# Substitutions in a nanobody designed against Cx9C motif-containing protein 4

The starting design was a 125-residue nanobody (VHH) modelled with all three CDR loops against helices and adjoining loops of mitochondrial Cx9C motif-containing protein 4 from Pezizomycotina.

Target sequence: MGTSVEETVKQDPPCHSKACAIQDCIQKNGYNEAKCQDQIDALYACCELFYKRQGRDARTVSCPKPNLLDLRIKQRKEEKEKGNNGPLYHEPKRR

Starting design: QVQLVESGGGSVQAGGSLRLSCAASGNPYIIDIRGWFRQGPGKEREGVASIDLSDAKTYYTDSVKGRFTISQDNAKNTIYLQMNSLKPEDTAMYFCAGQLPGYRPGLRPENFYYWGRGTQVTVSS

Here is the predicted structure of the unmutated complex.
Amino acid sequence: MGTSVEETVKQDPPCHSKACAIQDCIQKNGYNEAKCQDQIDALYACCELFYKRQGRDARTVSCPKPNLLDLRIKQRKEEKEKGNNGPLYHEPKRR
Amino acid sequence: QVQLVESGGGSVQAGGSLRLSCAASGNPYIIDIRGWFRQGPGKEREGVASIDLSDAKTYYTDSVKGRFTISQDNAKNTIYLQMNSLKPEDTAMYFCAGQLPGYRPGLRPENFYYWGRGTQVTVSS
């Protein structure tokens, strides 16, 4: 059974454990979110199911609102299609 | 790694205006609630304003309502704080901050995990 997305969307608040996993991973890794991408992807998968089942007017503190969620998922897919495991747009040092 | 970099601080006479900027770099995908906090001499850090990037909903502490405006430019991954009618009491180090998922939007500093280094605002009489 494990912690399927079906189980996490039923939590109170919905998707709570996935948000907690990001928080734990971020703190464990010195606030380096690049090391926590799997946890972020897992949250977004839970959030998609949440809005699919409850409608786009539903809310949980665990999830970004639907318009921003859609944008973040699109950005992540574009990064993966380029074969890039990290974000191009957000590289810290620029000249 | 997400970095928040404030700019626009400085010294100004009472009644003047300043505009602070906070640019996010790195991978800011997870900090969708951002805000401004300040810490004056001998005081605890307090929330000033915050904004939810997803719908532009804003929150302000009472002492700045009508004088300060938080805004966003998502294309630049930047938030701003327009500070008008400045008072000496607004003198503080101003910090940009971001929330992780799972926290209610608002002005509680314990709910913000990412912090900039701050920019000093000094308002003289």

Numbering is sequential along each chain, not by an antibody scheme. CDR1 lay against target Ile26, Ile40 and Arg72, CDR2 against target Lys65 and Leu68, and CDR3 against target Gln23, Tyr31, Leu43 and Val61.

All structures were computed, and each effect came from comparing predicted interfaces rather than from measurement. Every candidate was made from, and compared with, the best design so far, called the template. Substitutions always refer to the binder.

## 1. S54A and Y114W

The candidate carrying S54A and Y114W was a poorer predicted binder. Binder Ser54 had rested on target Lys65 and Leu68, while binder Tyr114 hydrogen-bonded to the backbone of target Tyr31. Tryptophan lacks tyrosine's hydroxyl, a possible cost, but the candidate could not be placed reliably. The starting design remained the template.

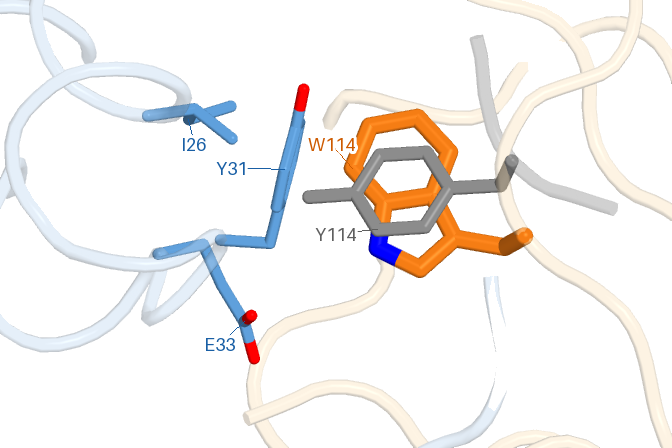
Y114W, with the old side chain in gray, the new one in orange and target Ile26, Tyr31 and Glu33 in blue. The close-ups each come from a single predicted structure, whose polar contacts are dashed; only those that persist from model to model count as bonds in the text.

## 2. Y29N, I30L and R34M

Together, Y29N, I30L and R34M were predicted to strengthen binding. In CDR1, Asn29 kept the backbone hydrogen bonds to target Tyr44 and Arg72, and Leu30 lay against target Glu33 and Ile40. Binder Arg34 had sat near target Arg72, so neutral methionine plausibly relieved repulsion without making a lasting contact itself. All three were carried forward, their separate contributions unresolved.

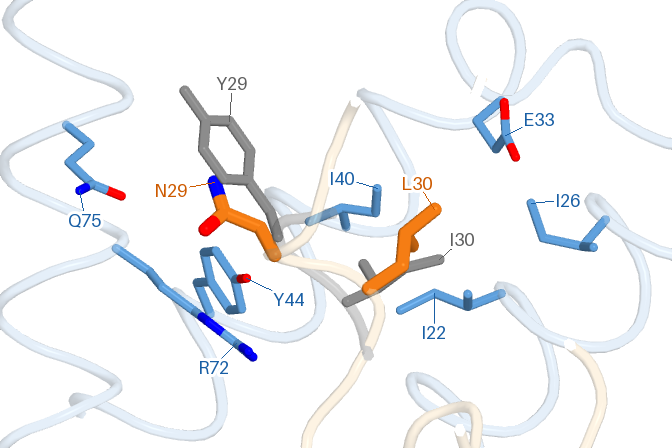
Y29N and I30L beside target Glu33, Ile40, Tyr44 and Arg72.

## 3. P28Y, P101T and Y113M

Combining P28Y, P101T and Y113M gave a far poorer predicted binder. Binder Pro101 had nestled against target Ile22 and Leu43, binder Tyr113 had touched target Ile26, and the backbone of binder Pro28 had bonded to target Arg72. No dependable complex emerged, perhaps because replacing the prolines loosened CDR1 and CDR3.

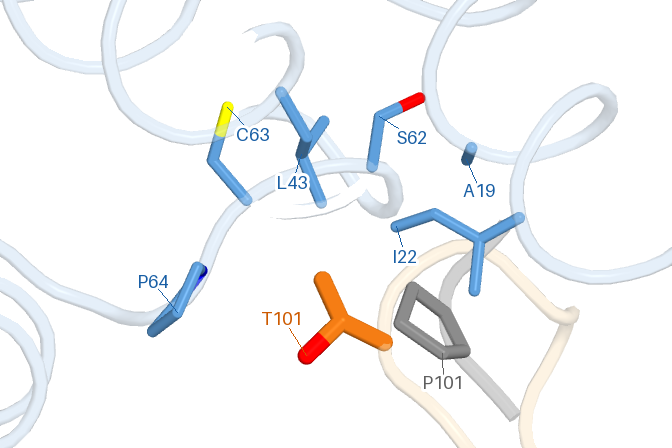
P101T near target Ile22, Leu43 and Ser62.

## 4. I31R and G102S

I31R with G102S was predicted to weaken binding greatly. The backbone of binder Ile31 had bonded to target Arg72, and binder Gly102 had grazed target Ala19, Gln23 and Val61. Arginine may have introduced repulsion and serine may have crowded the loop, although the new arrangement was uncertain.

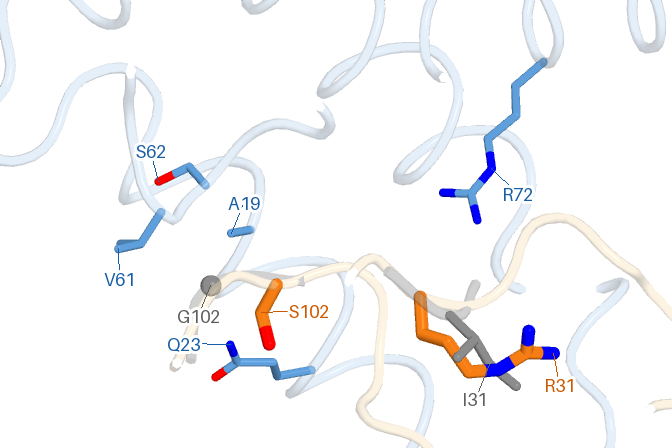
G102S and I31R laid onto the template's pose, with target Ala19, Gln23, Val61 and Arg72.

## 5. I31V and L100M

A much poorer predicted binder resulted from I31V and L100M. Binder Leu100 had leaned on target Gln23 and Ile26, whereas binder Ile31 engaged the target through its backbone. Both substitutions were conservative, and these contacts did not explain why the candidate had no clear placement.

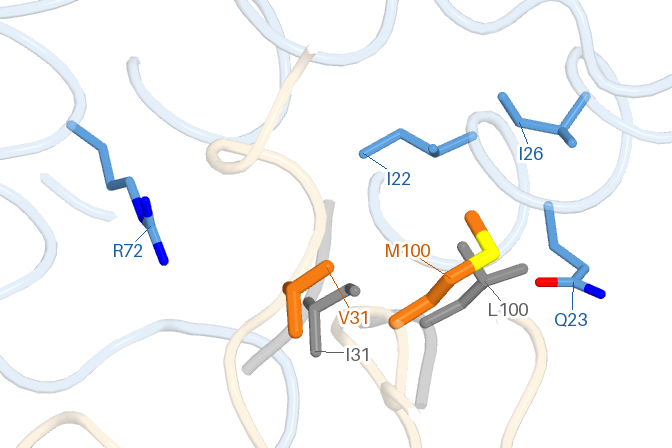
L100M and I31V with target Gln23, Ile26 and Arg72.

## 6. D55T, L100A and P101F

D55T, L100A and P101F were predicted to weaken binding sharply. Threonine removed the charge with which binder Asp55 had formed a salt bridge to target Lys65. In CDR3, alanine shortened a packing side chain and phenylalanine replaced compact proline with a bulky aromatic. Any of these could have left the complex ill defined.

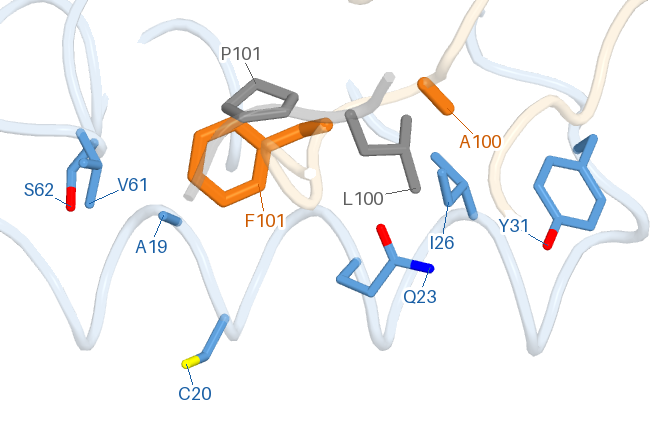
P101F and L100A near target Ala19, Gln23, Ile26 and Val61.

## 7. D55T and Y103L

With D55T and Y103L, the candidate was a far poorer predicted binder. It again lacked the aspartate paired with target Lys65, as well as the aromatic ring that had covered target Gln23. Its position on the target was unresolved, so the cause remained open.

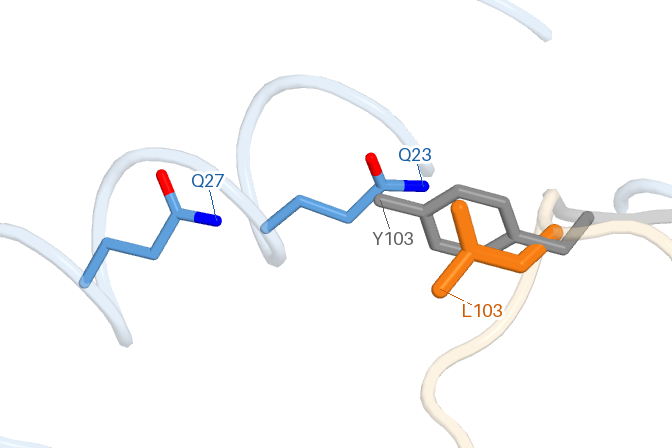
Y103L beside target Gln23 and Gln27.

## 8. P28K and P105D

The pair P28K and P105D was predicted to weaken binding severely. Binder Pro28 had bonded to target Arg72 through its backbone, while binder Pro105 had no persistent contact. No trustworthy arrangement was found; altered loop shape or a positive charge near that arginine may have been responsible.

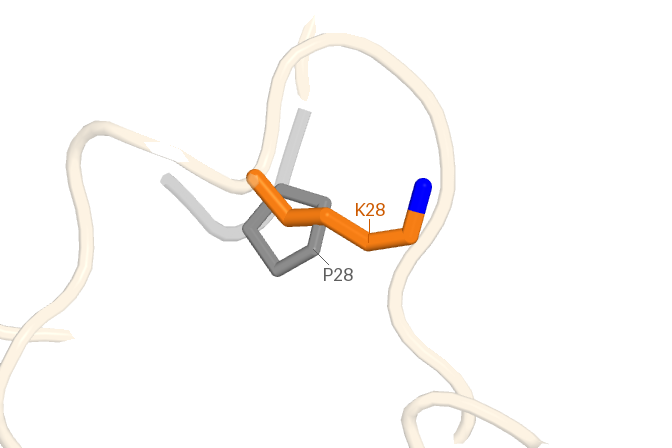
P28K, with no target residue close enough to be drawn.

## 9. D32L and T58A

D32L and T58A produced a better predicted binder. Binder position 32 gave up its salt bridge with target Arg72 and packed against target Cys63 and Pro64 instead. Nonpolar packing may have been worth more than the ion pair, which must compete with water. Binder position 58 made no consistent contact before or after. Both substitutions entered the template.

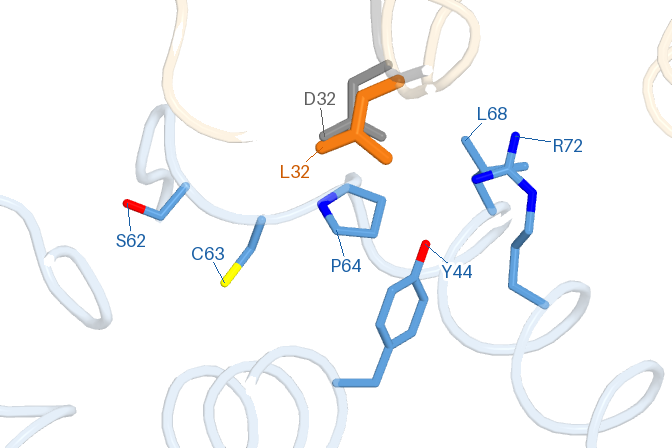
D32L among target Cys63, Pro64, Leu68 and Arg72.

## 10. L30N, S54A and G102I

L30N, S54A and G102I made a much poorer predicted binder. Asparagine put a polar group where leucine had met target Ile26 and Ile40. Alanine removed the hydroxyl bonded to the backbone of target Lys65, and isoleucine added bulk near target Val61. Each was a plausible cost, but the new contacts could not be assigned.

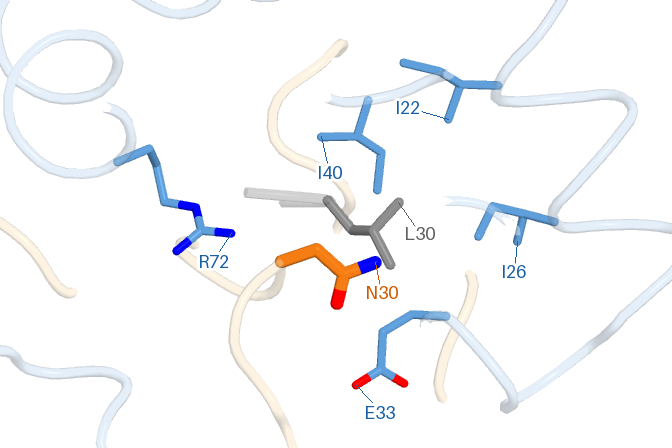
L30N near target Ile26, Glu33 and Ile40.

## 11. N29Y, L30I and L32D

Restoring starting residues through N29Y, L30I and L32D was predicted to weaken binding. Binder Tyr29 reached target Arg76 but no longer packed against target Tyr44, and binder Ile30 lost touch with target Glu33. Binder Asp32 only brushed target Cys63 and Pro64. The lost packing apparently outweighed gains elsewhere, including a salt bridge from binder Asp52 to target Lys65.

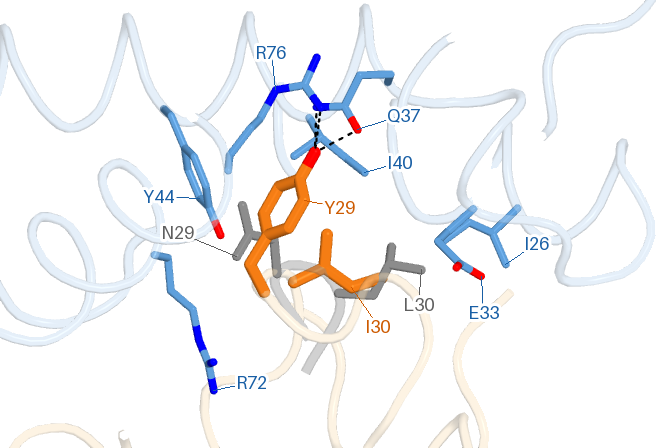
N29Y and L30I with target Glu33, Ile40, Tyr44, Arg72 and Arg76.

## 12. Y113H and Y114E

The candidate with Y113H and Y114E was a far poorer predicted binder. Binder Tyr113 had lain on target Ile26, and binder Tyr114 had hydrogen-bonded to target Glu33. Glutamate could have repelled that acidic partner, though no reliable structure was available to check this.

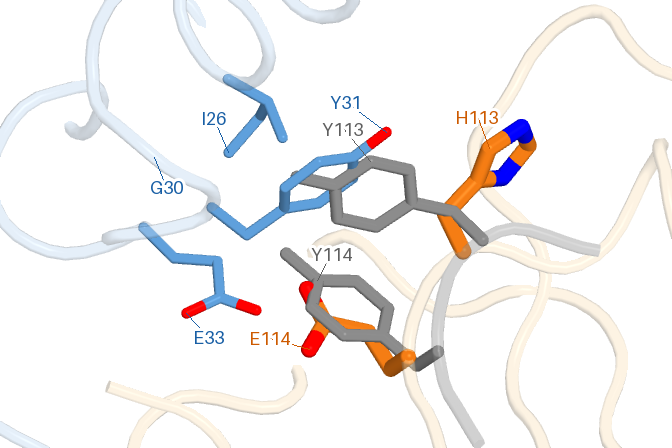
Y114E and Y113H beside target Ile26, Tyr31 and Glu33.

## 13. N29Y, L32D and Y113L

N29Y, L32D and Y113L were together predicted to weaken binding. Binder Tyr29 added a hydrogen bond to target Glu79, and binder Leu113 met target Tyr31 in place of Ile26. Binder Asp32 again gave up the packing against target Cys63 and Pro64, a possible cause shared with candidate 11.

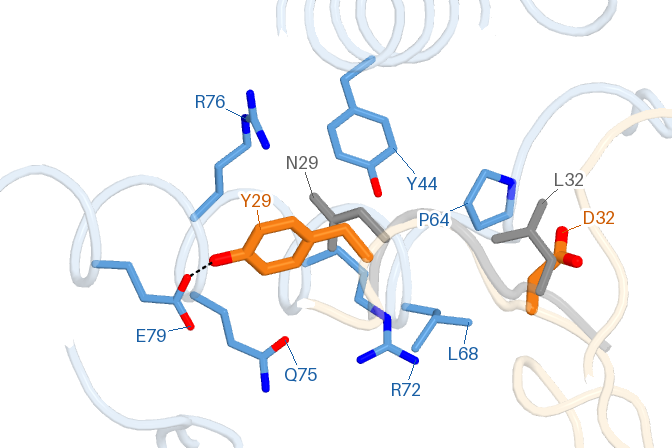
N29Y and L32D with target Tyr44, Pro64, Arg72 and Glu79.

## 14. L30I and Y103L

L30I plus Y103L yielded a poorer predicted binder. Binder Ile30 kept target Ile26 and Ile40 but lost target Glu33, while binder Leu103 still touched target Gln23. The setback was milder than in candidate 7, hinting that D55T had mattered there, although the templates differed.

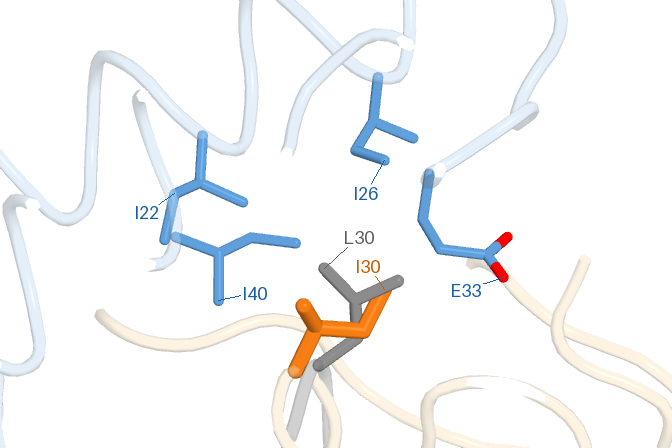
L30I among target Ile22, Ile26, Glu33 and Ile40.

## 15. L30E, L100F and G102Q

Binding was predicted to weaken greatly with L30E, L100F and G102Q. Glutamate brought a negative charge to a site lined by target Ile26, Ile40 and acidic Glu33, and both CDR3 substitutions added bulk. Repulsion or crowding could explain why the candidate found no convincing fit.

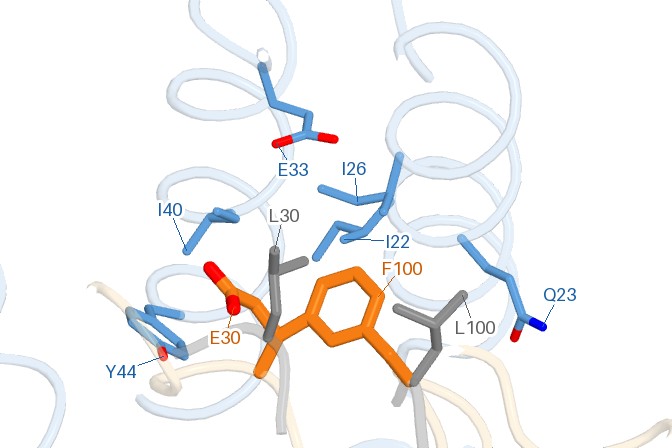
L30E and L100F near target Gln23, Ile26, Glu33 and Ile40.

## 16. N29L, L53F and P101F

N29L, L53F and P101F gave a much poorer predicted binder. Binder Asn29 had rested against target Tyr44 and Arg72, and binder Leu53 had skimmed target Leu68 and Arg72. As with earlier replacements of binder Pro101, the complex was poorly defined, suggesting a need for proline without isolating it.

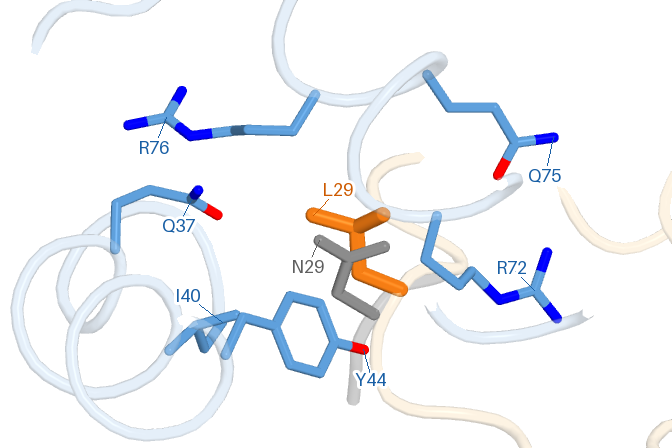
N29L beside target Ile40, Tyr44 and Arg72.

## 17. S54E, R104E and Y113L

S54E, R104E and Y113L were predicted to strengthen binding greatly. The nanobody shifted, and its Leu113 spread across target Gln23, Ile26, Gln27 and Tyr31. Binder Glu54 retained the hydrogen bond to the backbone of target Lys65 and also reached target Leu68, while binder Glu104 settled against target Val61. Binder Asp52 gained a salt bridge to target Lys65, although CDR1 lost some hydrogen bonds.

Broader packing and added negative charge near that lysine may both have helped. Y113L had also appeared in the poorer candidate 13, so the credit belonged to the combination, which was kept.

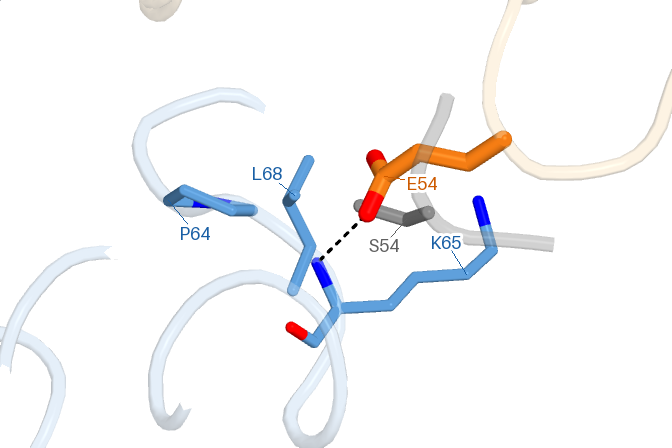
S54E with target Pro64, Lys65 and Leu68.

## The final design and the target's preferences

Candidate 17 was the best overall and a far better predicted binder than the start, with a confidently modelled interface. It carried Y29N, I30L, D32L, R34M, S54E, T58A, R104E and Y113L.

Final design: QVQLVESGGGSVQAGGSLRLSCAASGNPNLILIMGWFRQGPGKEREGVASIDLEDAKAYYTDSVKGRFTISQDNAKNTIYLQMNSLKPEDTAMYFCAGQLPGYEPGLRPENFLYWGRGTQVTVSS

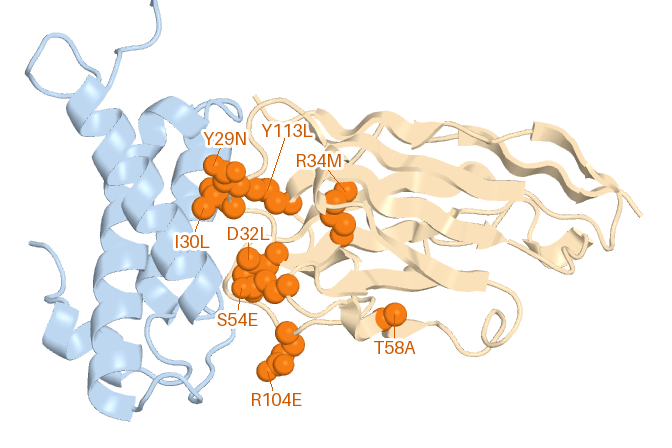
The final complex, with the target in pale blue, the binder in pale orange and side chains differing from the start as orange spheres.

No substitution was tested alone, so preferences at single positions were inferred. The predictions favored leucines on nonpolar target surfaces: binder Leu30 on Ile40, binder Leu32 on Pro64, and binder Leu113 on Ile26 and Tyr31. They also favored an acidic CDR2, with Asp52, Glu54 and Asp55 around target Lys65, and a small polar binder Asn29 beside target Arg72. In CDR3, they favored Pro101 against target Leu43, Gly102 and Glu104 at target Val61, Tyr103 on target Gln23, and Tyr114 hydrogen-bonded to target Glu33.

The predictions disfavored combinations that put positive charge near target Arg72, negative charge near target Glu33 or a polar residue at binder position 30, and those that replaced the binder's loop prolines, Ile31, Leu100 or Gly102.